A tyrosine on a helix sits at the centre of this site on Cas2, a CRISPR-associated endoribonuclease from Peptostreptococcaceae. The binder is a nanobody, numbered sequentially rather than by an antibody scheme.

Target sequence: MFVWVIYDIKLNKTRNRVIKQCKKYGLYRVQKSVFFGDIDLKALGSLKVLIRYIIDFKEDSVYVFPMTKKHLDEARFIGLSFDKSLVTGQTESIFF

Starting nanobody: QVKLEESGGGSVQAGGSLRLSCAASGHIPSYSAMGWFRQVPGKEREGVARILPAFGLPWYADSVRDRFTISQDNAKNTVYLQMNSLKLEDTAIYYCTLGDLEKIRYDESHLVWGQGTQVTVSS

In silico complex, binder last:
Amino acid sequence: MFVWVIYDIKLNKTRNRVIKQCKKYGLYRVQKSVFFGDIDLKALGSLKVLIRYIIDFKEDSVYVFPMTKKHLDEARFIGLSFDKSLVTGQTESIFF
Amino acid sequence: QVKLEESGGGSVQAGGSLRLSCAASGHIPSYSAMGWFRQVPGKEREGVARILPAFGLPWYADSVRDRFTISQDNAKNTVYLQMNSLKLEDTAIYYCTLGDLEKIRYDESHLVWGQGTQVTVSS
């Protein structure tokens, strides 16, 4: 399934731990505070558990948005900030 | 329900070491964090160390990093806190805790608490 992980994390140490886990689970960093990729449901459950463990509930926020293939096919990436090569080999249908 | 059995407290001279143990029993969540808080009488409880046993992922408060080590024995549902280079400031009641990370909200109000174990460090 496709998911977006979007975060606002205060401490650099905490942020780096979340970044490491997102990369470990195969998500691509598409913007400074944004990860996107294809992940199975069990792995997503594990990633959510790890994020809850790592962050400071009072200071940090993390949003996890599922996306259907249909909505991904309709999505438009506008501007120069997105590195399309990160996902071309994984999900070619998301480049329109 | 989850029950926590704590052991290993006591008195030691500054610079010494102690090892705390906490064994969980009952209906243990598949993704639980276990660890210790400590409380000096008249002060708020503070987090000391925790581990996520399913991933072997530790966390330490800055005040104890490099001196304390948390570890696990998953076969026994037990975590250990090795406390080295103990200081007078480490004197407190140490409470074992367990939290269920599959819940939507994870904070101190949702933890299971042990009975507490006194640690006393003397000069």
């Amino acid at each position: 399934m496709f998911v977006w992980v979007i975060y606002d994390i205060k401490l650099n140490k905490t942020r780096n731990r979340v970044i490491k886990q997102c990369k470990k689970y195969g998500l691509y960093r598409v913007q400074k505070s944004v990860f996107f990729g294809d992940i199975d449901l069990k792995a997503l459950g594990s990633l959510k558990v790890l994020i809850r463990y790592i962050i400071d509930f009072k200071e940090d926020s993390v949003y996890v948005f599922p996306m259907t293939k249909k909505h991904l096919d309709e999505a438009r990436f506008i501007g120069l900030s997105f590195d399309k090569s990160l996902v071309t080999g994984q999900t070619e249908s998301i480049f329109f | 329900q989850v029950k926590l059995e704590e052991s290993g407290g006591g008195s030691v001279q500054a610079g010494g070491s102690l090892r705390l143990s906490c064994a969980a029993s009952g209906h243990i969540p598949s993704y639980s964090a276990m660890g210790w808080f400590r409380q000096v009488p008249g002060k708020e409880r503070e987090g000391v160390a925790r581990i996520l046993p399913a991933f072997g992922l530790p966390w330490y408060a800055d005040s104890v990093r490099d001196r304390f080590t948390i570890s696990q024995d998953n076969a026994k549902n037990t975590v250990y806190l090795q406390m080295n280079s103990l200081k007078l400031e480490d004197t407190a009641i140490y409470y074992c805790t367990l939290g269920d990370l599959e819940k939507i909200r994870y904070d101190e109000s949702h933890l299971v608490w042990g009975q507490g174990t006194q640690v006393t460090v003397s000069s």

That tyrosine, target Tyr53, meets binder Ala33, Arg50, Leu52, Leu57, Trp59 and Leu101. Every structure and binding outcome here is computed, and none is measured. Each variant mutates the baseline, the best nanobody so far.

## Variant 1

What does Glu102Trp do to binding?

Result: It is predicted to impair binding. Glu102 in CDR3 only grazes target Val49 and Arg52, yet with tryptophan the nanobody has no reliable placement. A bulky ring may suit this edge poorly.

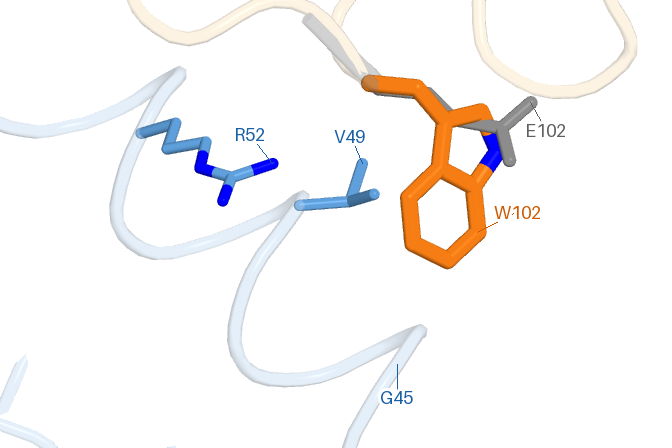
Glu102Trp beside target Val49 and Arg52, with the old side chain gray, the new orange and the target blue. In every panel, a dashed line is a polar contact in that particular model; the description keeps to bonds found in a majority of the models.

## Variant 2

Would Arg50Phe + Leu57Ile + Trp59Glu cost some binding?

Result: Yes, predicted binding falls. All three original CDR2 residues hydrogen-bond to target Tyr53, and Arg50 and Leu57 also press against it. The variant docks uncertainly, and no single mutation can be blamed.

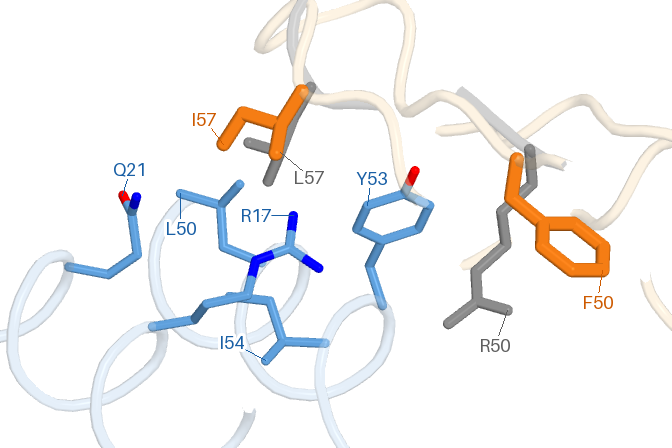
Arg50Phe + Leu57Ile overlaid on the baseline pose, near target Tyr53 and Ile54.

## Variant 3

How does Phe55Leu affect binding strength?

Result: Predicted strength decreases. Phe55 in CDR2 rests on target Leu50, while leucine yields no dependable pose. Both are hydrophobic, so the ring's size or flat shape probably matters.

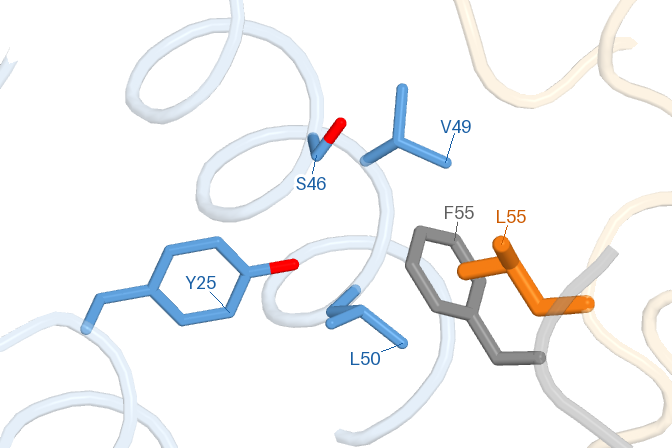
Phe55Leu near target Tyr25, Ser46, Val49 and Leu50.

## Variant 4

What happens to binding with Leu52Gly + Phe55Leu + Tyr106Ile?

Result: Modelled binding suffers. In the baseline, Leu52 lies against target Tyr53, Phe55 covers target Leu50, and CDR3's Tyr106 brushes target Phe57. No clear pose emerges, which Phe55Leu alone could explain.

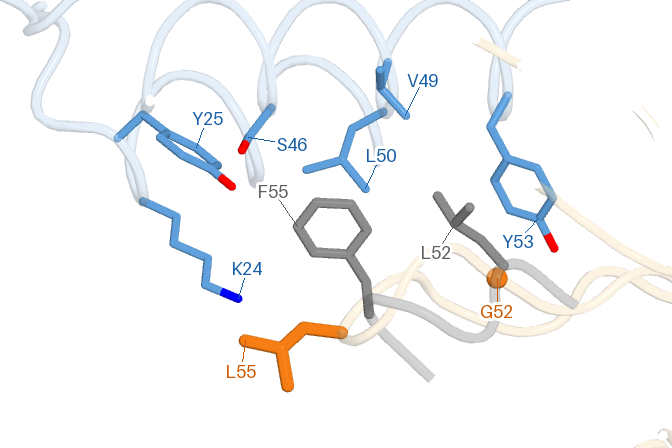
Leu52Gly + Phe55Leu overlaid on the baseline pose, near target Leu50 and Tyr53.

## Variant 5

Does Tyr31Trp + Pro58Trp give up any binding?

Result: Yes, binding is expected to weaken. Tyr31 in CDR1 leans on target Val49, and Pro58 in CDR2 skims target Arg17 and Tyr53. Placement becomes uncertain, perhaps because two large rings are hard to accommodate.

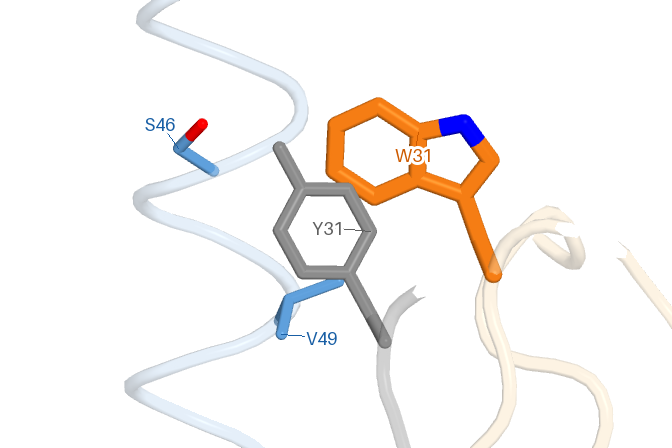
Tyr31Trp near target Ser46 and Val49.

## Variant 6

What is the impact of Tyr31Leu + Leu52Gly on binding strength?

Result: Computed strength drops. The original side chains cover target Val49 and Tyr53, respectively, and the variant finds no convincing pose. Glycine removes a packing surface and may loosen CDR2, though its effect is not isolated.

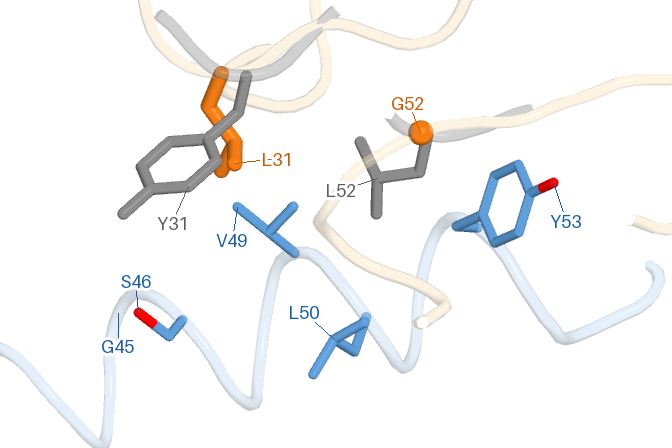
Tyr31Leu + Leu52Gly overlaid on the baseline pose, near target Val49 and Tyr53.

## Variant 7

What does Arg50Lys + Ile104Thr do to binding?

Result: It enhances predicted binding and becomes the baseline. Lys50, also long and positive, keeps arginine's hydrogen bonds and packing with target Tyr53. CDR3 position 104 still only grazes target Arg52, and Trp59 loses its backbone bond to target Tyr53. These contacts do not explain the gain.

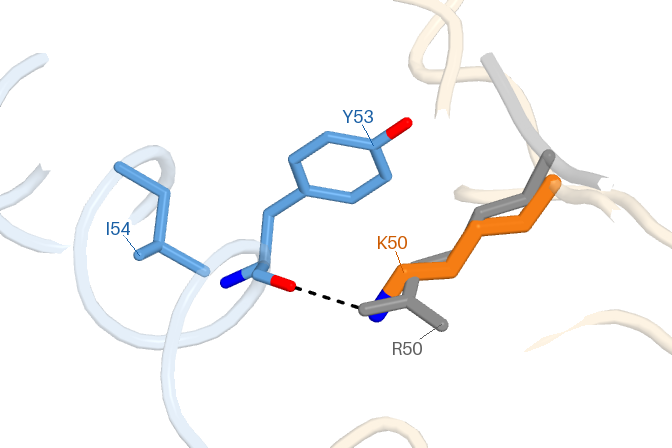
Arg50Lys beside target Tyr53 and Ile54.

## Variant 8

Would Leu57Asp + Arg105Leu cost some binding?

Result: Yes, modelled binding declines. Leu57 packs against target Tyr53 and bonds to it through the backbone, while Arg105 in CDR3 lies on target Phe57. The variant cannot be placed reliably. Aspartate's charge may be unwelcome against an aromatic ring, but either mutation could be responsible.

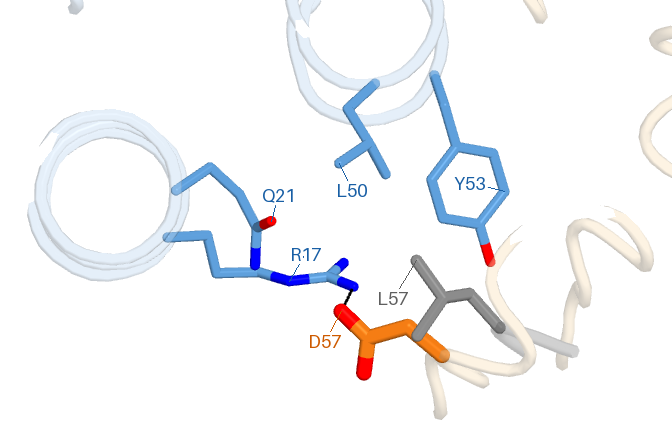
Leu57Asp near target Arg17, Leu50 and Tyr53.

## Variant 9

How does Arg105Asn affect binding strength?

Result: Predicted strength increases, and the mutation is carried forward. Asn105 keeps the contact with target Phe57, which binder Asp107 now joins. Trp59 regains its bond to target Tyr53, although Leu101 stops packing against target Arg52. A shorter, neutral side chain may let CDR3 settle more comfortably.

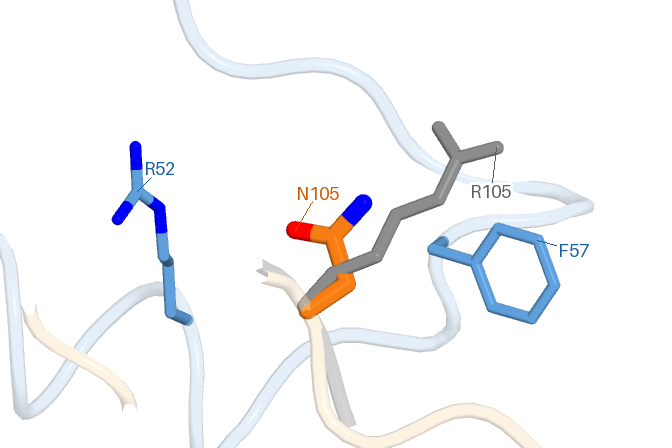
Arg105Asn near target Arg52 and Phe57.

## Variant 10

What happens to binding with Tyr31Met + Trp59Met?

Result: Computed binding improves, giving a new baseline. Met31 keeps the contact with target Val49. Where Trp59 offers a backbone bond, Met59 nestles against target Arg17, Tyr53 and Ile54. Leu52 gains a backbone bond to target Tyr53, though framework Arg65 nears the like-charged target Arg17. Flexible methionine may fit better at 59, but the two mutations are not separated.

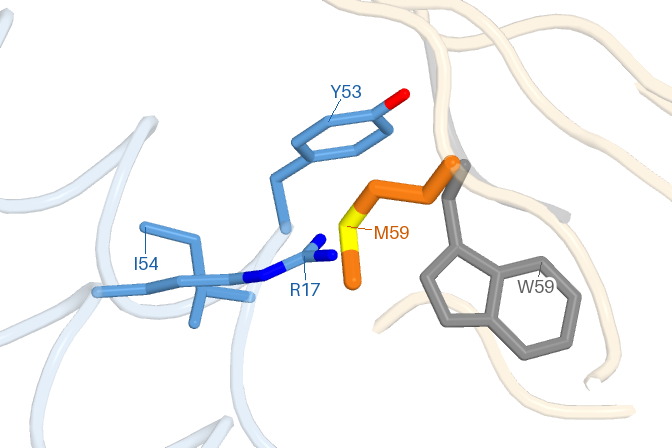
Trp59Met beside target Arg17, Tyr53 and Ile54.

## Variant 11

Does Ser30Lys + Lys50Arg + Gly99Val give up any binding?

Result: No, it gains predicted binding, and all three mutations enter the baseline. Arg50 engages target Tyr53 just as lysine does. Positions 30 in CDR1 and 99 in CDR3 make no lasting target contact before or after, so the contacts leave this gain unexplained.

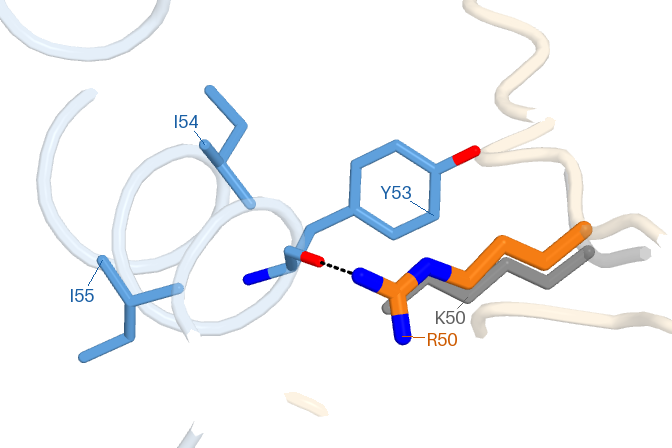
Lys50Arg near target Tyr53, Ile54 and Ile55.

## Variant 12

What is the impact of Met31Tyr + Met59Trp + Leu111Phe on binding strength?

Result: Predicted strength is about the same, so the baseline stays. Position 31 still meets target Val49, and CDR3 position 111 remains without steady contact. Trp59 trades methionine's packing for a backbone bond to target Tyr53, while Leu52 loses its own. Leu101 gains packing with target Arg52 and loses it with target Val49. These changes may offset one another.

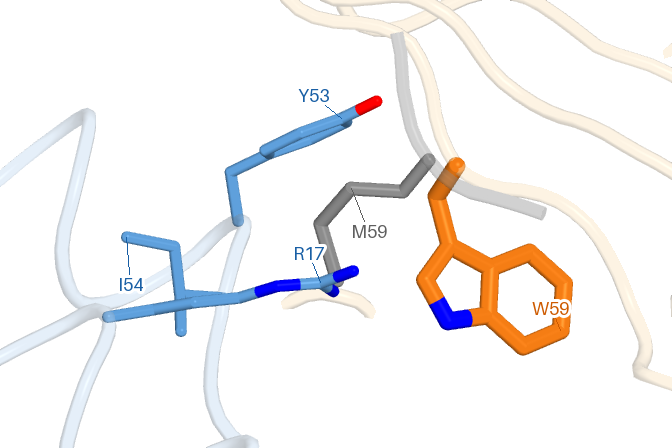
Met59Trp beside target Arg17, Tyr53 and Ile54.

## Variant 13

What does Leu52Glu + Phe55Met do to binding?

Result: It severely impairs predicted binding. Leu52 covers target Val49 and Tyr53, and Phe55 covers target Ser46 and Leu50. No trustworthy pose remains, plausibly because this largely nonpolar patch receives a charge and loses an aromatic partner.

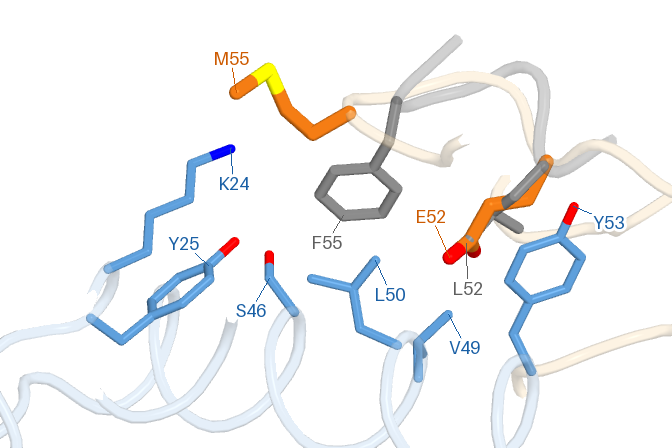
Leu52Glu + Phe55Met overlaid on the baseline pose, near target Val49, Leu50 and Tyr53.

## Variant 14

Would Ile51Glu cost some binding?

Result: Yes, a large loss is predicted. This CDR2 position keeps its backbone bond to target Tyr53, but Leu52 slips off target Val49 and Met59 off target Ile54. Meanwhile, Leu57 reaches target Ile54 and Leu101 packs against target Arg52. Isoleucine may brace the loop in a way that charged glutamate cannot.

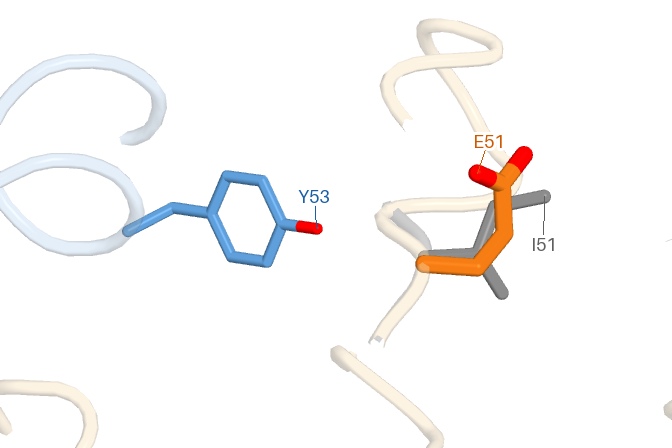
Ile51Glu near target Tyr53.

## Variant 15

How does Met59Trp + Lys103Arg + Thr104Ile affect binding strength?

Result: Modelled strength decreases sharply. Position 59 again swaps packing for a backbone bond, while CDR3 positions 103 and 104 still only brush target Arg52. Ile51 and Leu52 lose their bonds to target Tyr53, and Tyr106 replaces Asn105 on target Phe57. Added Leu101 packing with target Arg52 and a salt bridge from Glu108 to target Lys58 apparently cannot compensate.

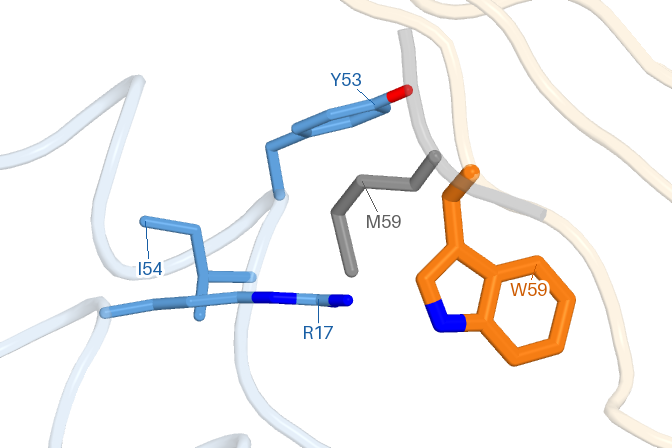
Met59Trp with target Arg17, Tyr53 and Ile54.

## Variant 16

What happens to binding with Ile51Met?

Result: Predicted binding is essentially unchanged, and the baseline keeps isoleucine. The backbone bond to target Tyr53 persists. Since glutamate also preserves that bond, the difference between the two replacements probably lies in hydrophobicity.

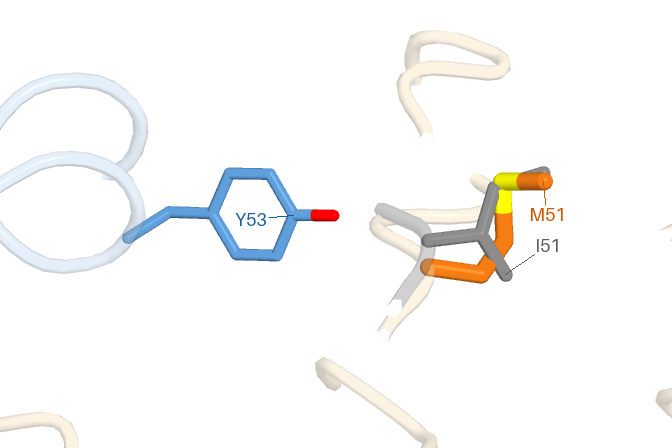
Ile51Met near target Tyr53.

## Variant 17

Does Leu101Phe + Asn105Tyr give up any binding?

Result: Yes, computed binding falls steeply. In CDR3, Leu101 fits against target Val49 and Tyr53 and makes a backbone bond to target Arg52, while Asn105 meets target Phe57. With two larger rings the pose becomes uncertain, possibly through crowding.

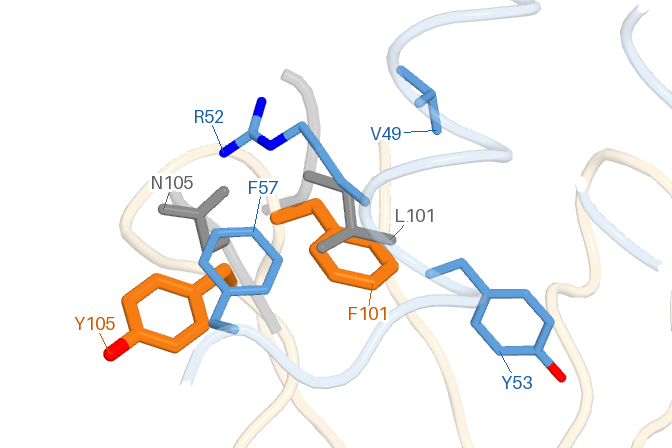
Leu101Phe + Asn105Tyr near target Val49, Arg52, Tyr53 and Phe57.

## Variant 18

What is the impact of Met59Trp + Leu101Gly on binding strength?

Result: Expected strength drops greatly. Both positions lose their packing: Trp59 merely skims target Arg17 and Tyr53, and Gly101 hardly reaches target Val49 and Arg52. Pro58 gains a backbone bond to target Arg17, but Leu52 loses its bond to target Tyr53. Met59Trp is tolerated in variant 12, so suspicion falls on the missing leucine, without proof.

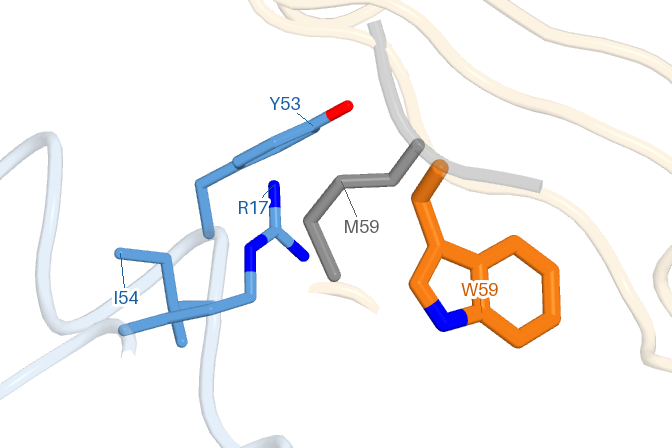
Met59Trp near target Arg17, Tyr53 and Ile54.

## What the predictions favor

The best design is variant 11, predicted to bind far better than the start. It carries Ser30Lys + Tyr31Met + Trp59Met + Gly99Val + Ile104Thr + Arg105Asn.

Final nanobody: QVKLEESGGGSVQAGGSLRLSCAASGHIPKMSAMGWFRQVPGKEREGVARILPAFGLPMYADSVRDRFTISQDNAKNTVYLQMNSLKLEDTAIYYCTLVDLEKTNYDESHLVWGQGTQVTVSS

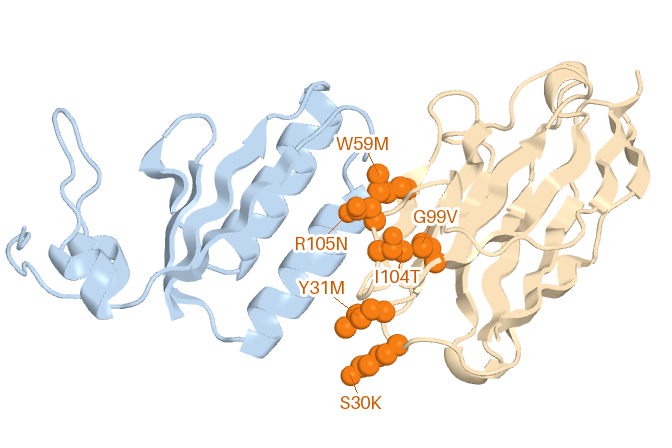
The final complex, with the target pale blue, the binder pale orange and side chains that differ from the start as orange spheres.

The predictions favor enclosing target Tyr53 with nonpolar side chains and CDR2 backbone hydrogen bonds. On the binder, that means Ala33, leucines at 52, 57 and 101, arginine or lysine at 50, and hydrophobic isoleucine or methionine at 51. Around this core, aromatic Phe55 covers target Leu50, small neutral Asn105 meets target Phe57, and framework Asp62 forms a salt bridge with target Lys13. Methionines at 31 and 59 are favored as a pair, although tyrosine and tryptophan do about as well alongside Leu111Phe.

The predictions disfavor glutamate at 51, leucine at 55 and tryptophan at 102. Less certainly, because the evidence comes from combined mutations, they also discourage replacing the core leucines with acids, glycine or a larger ring.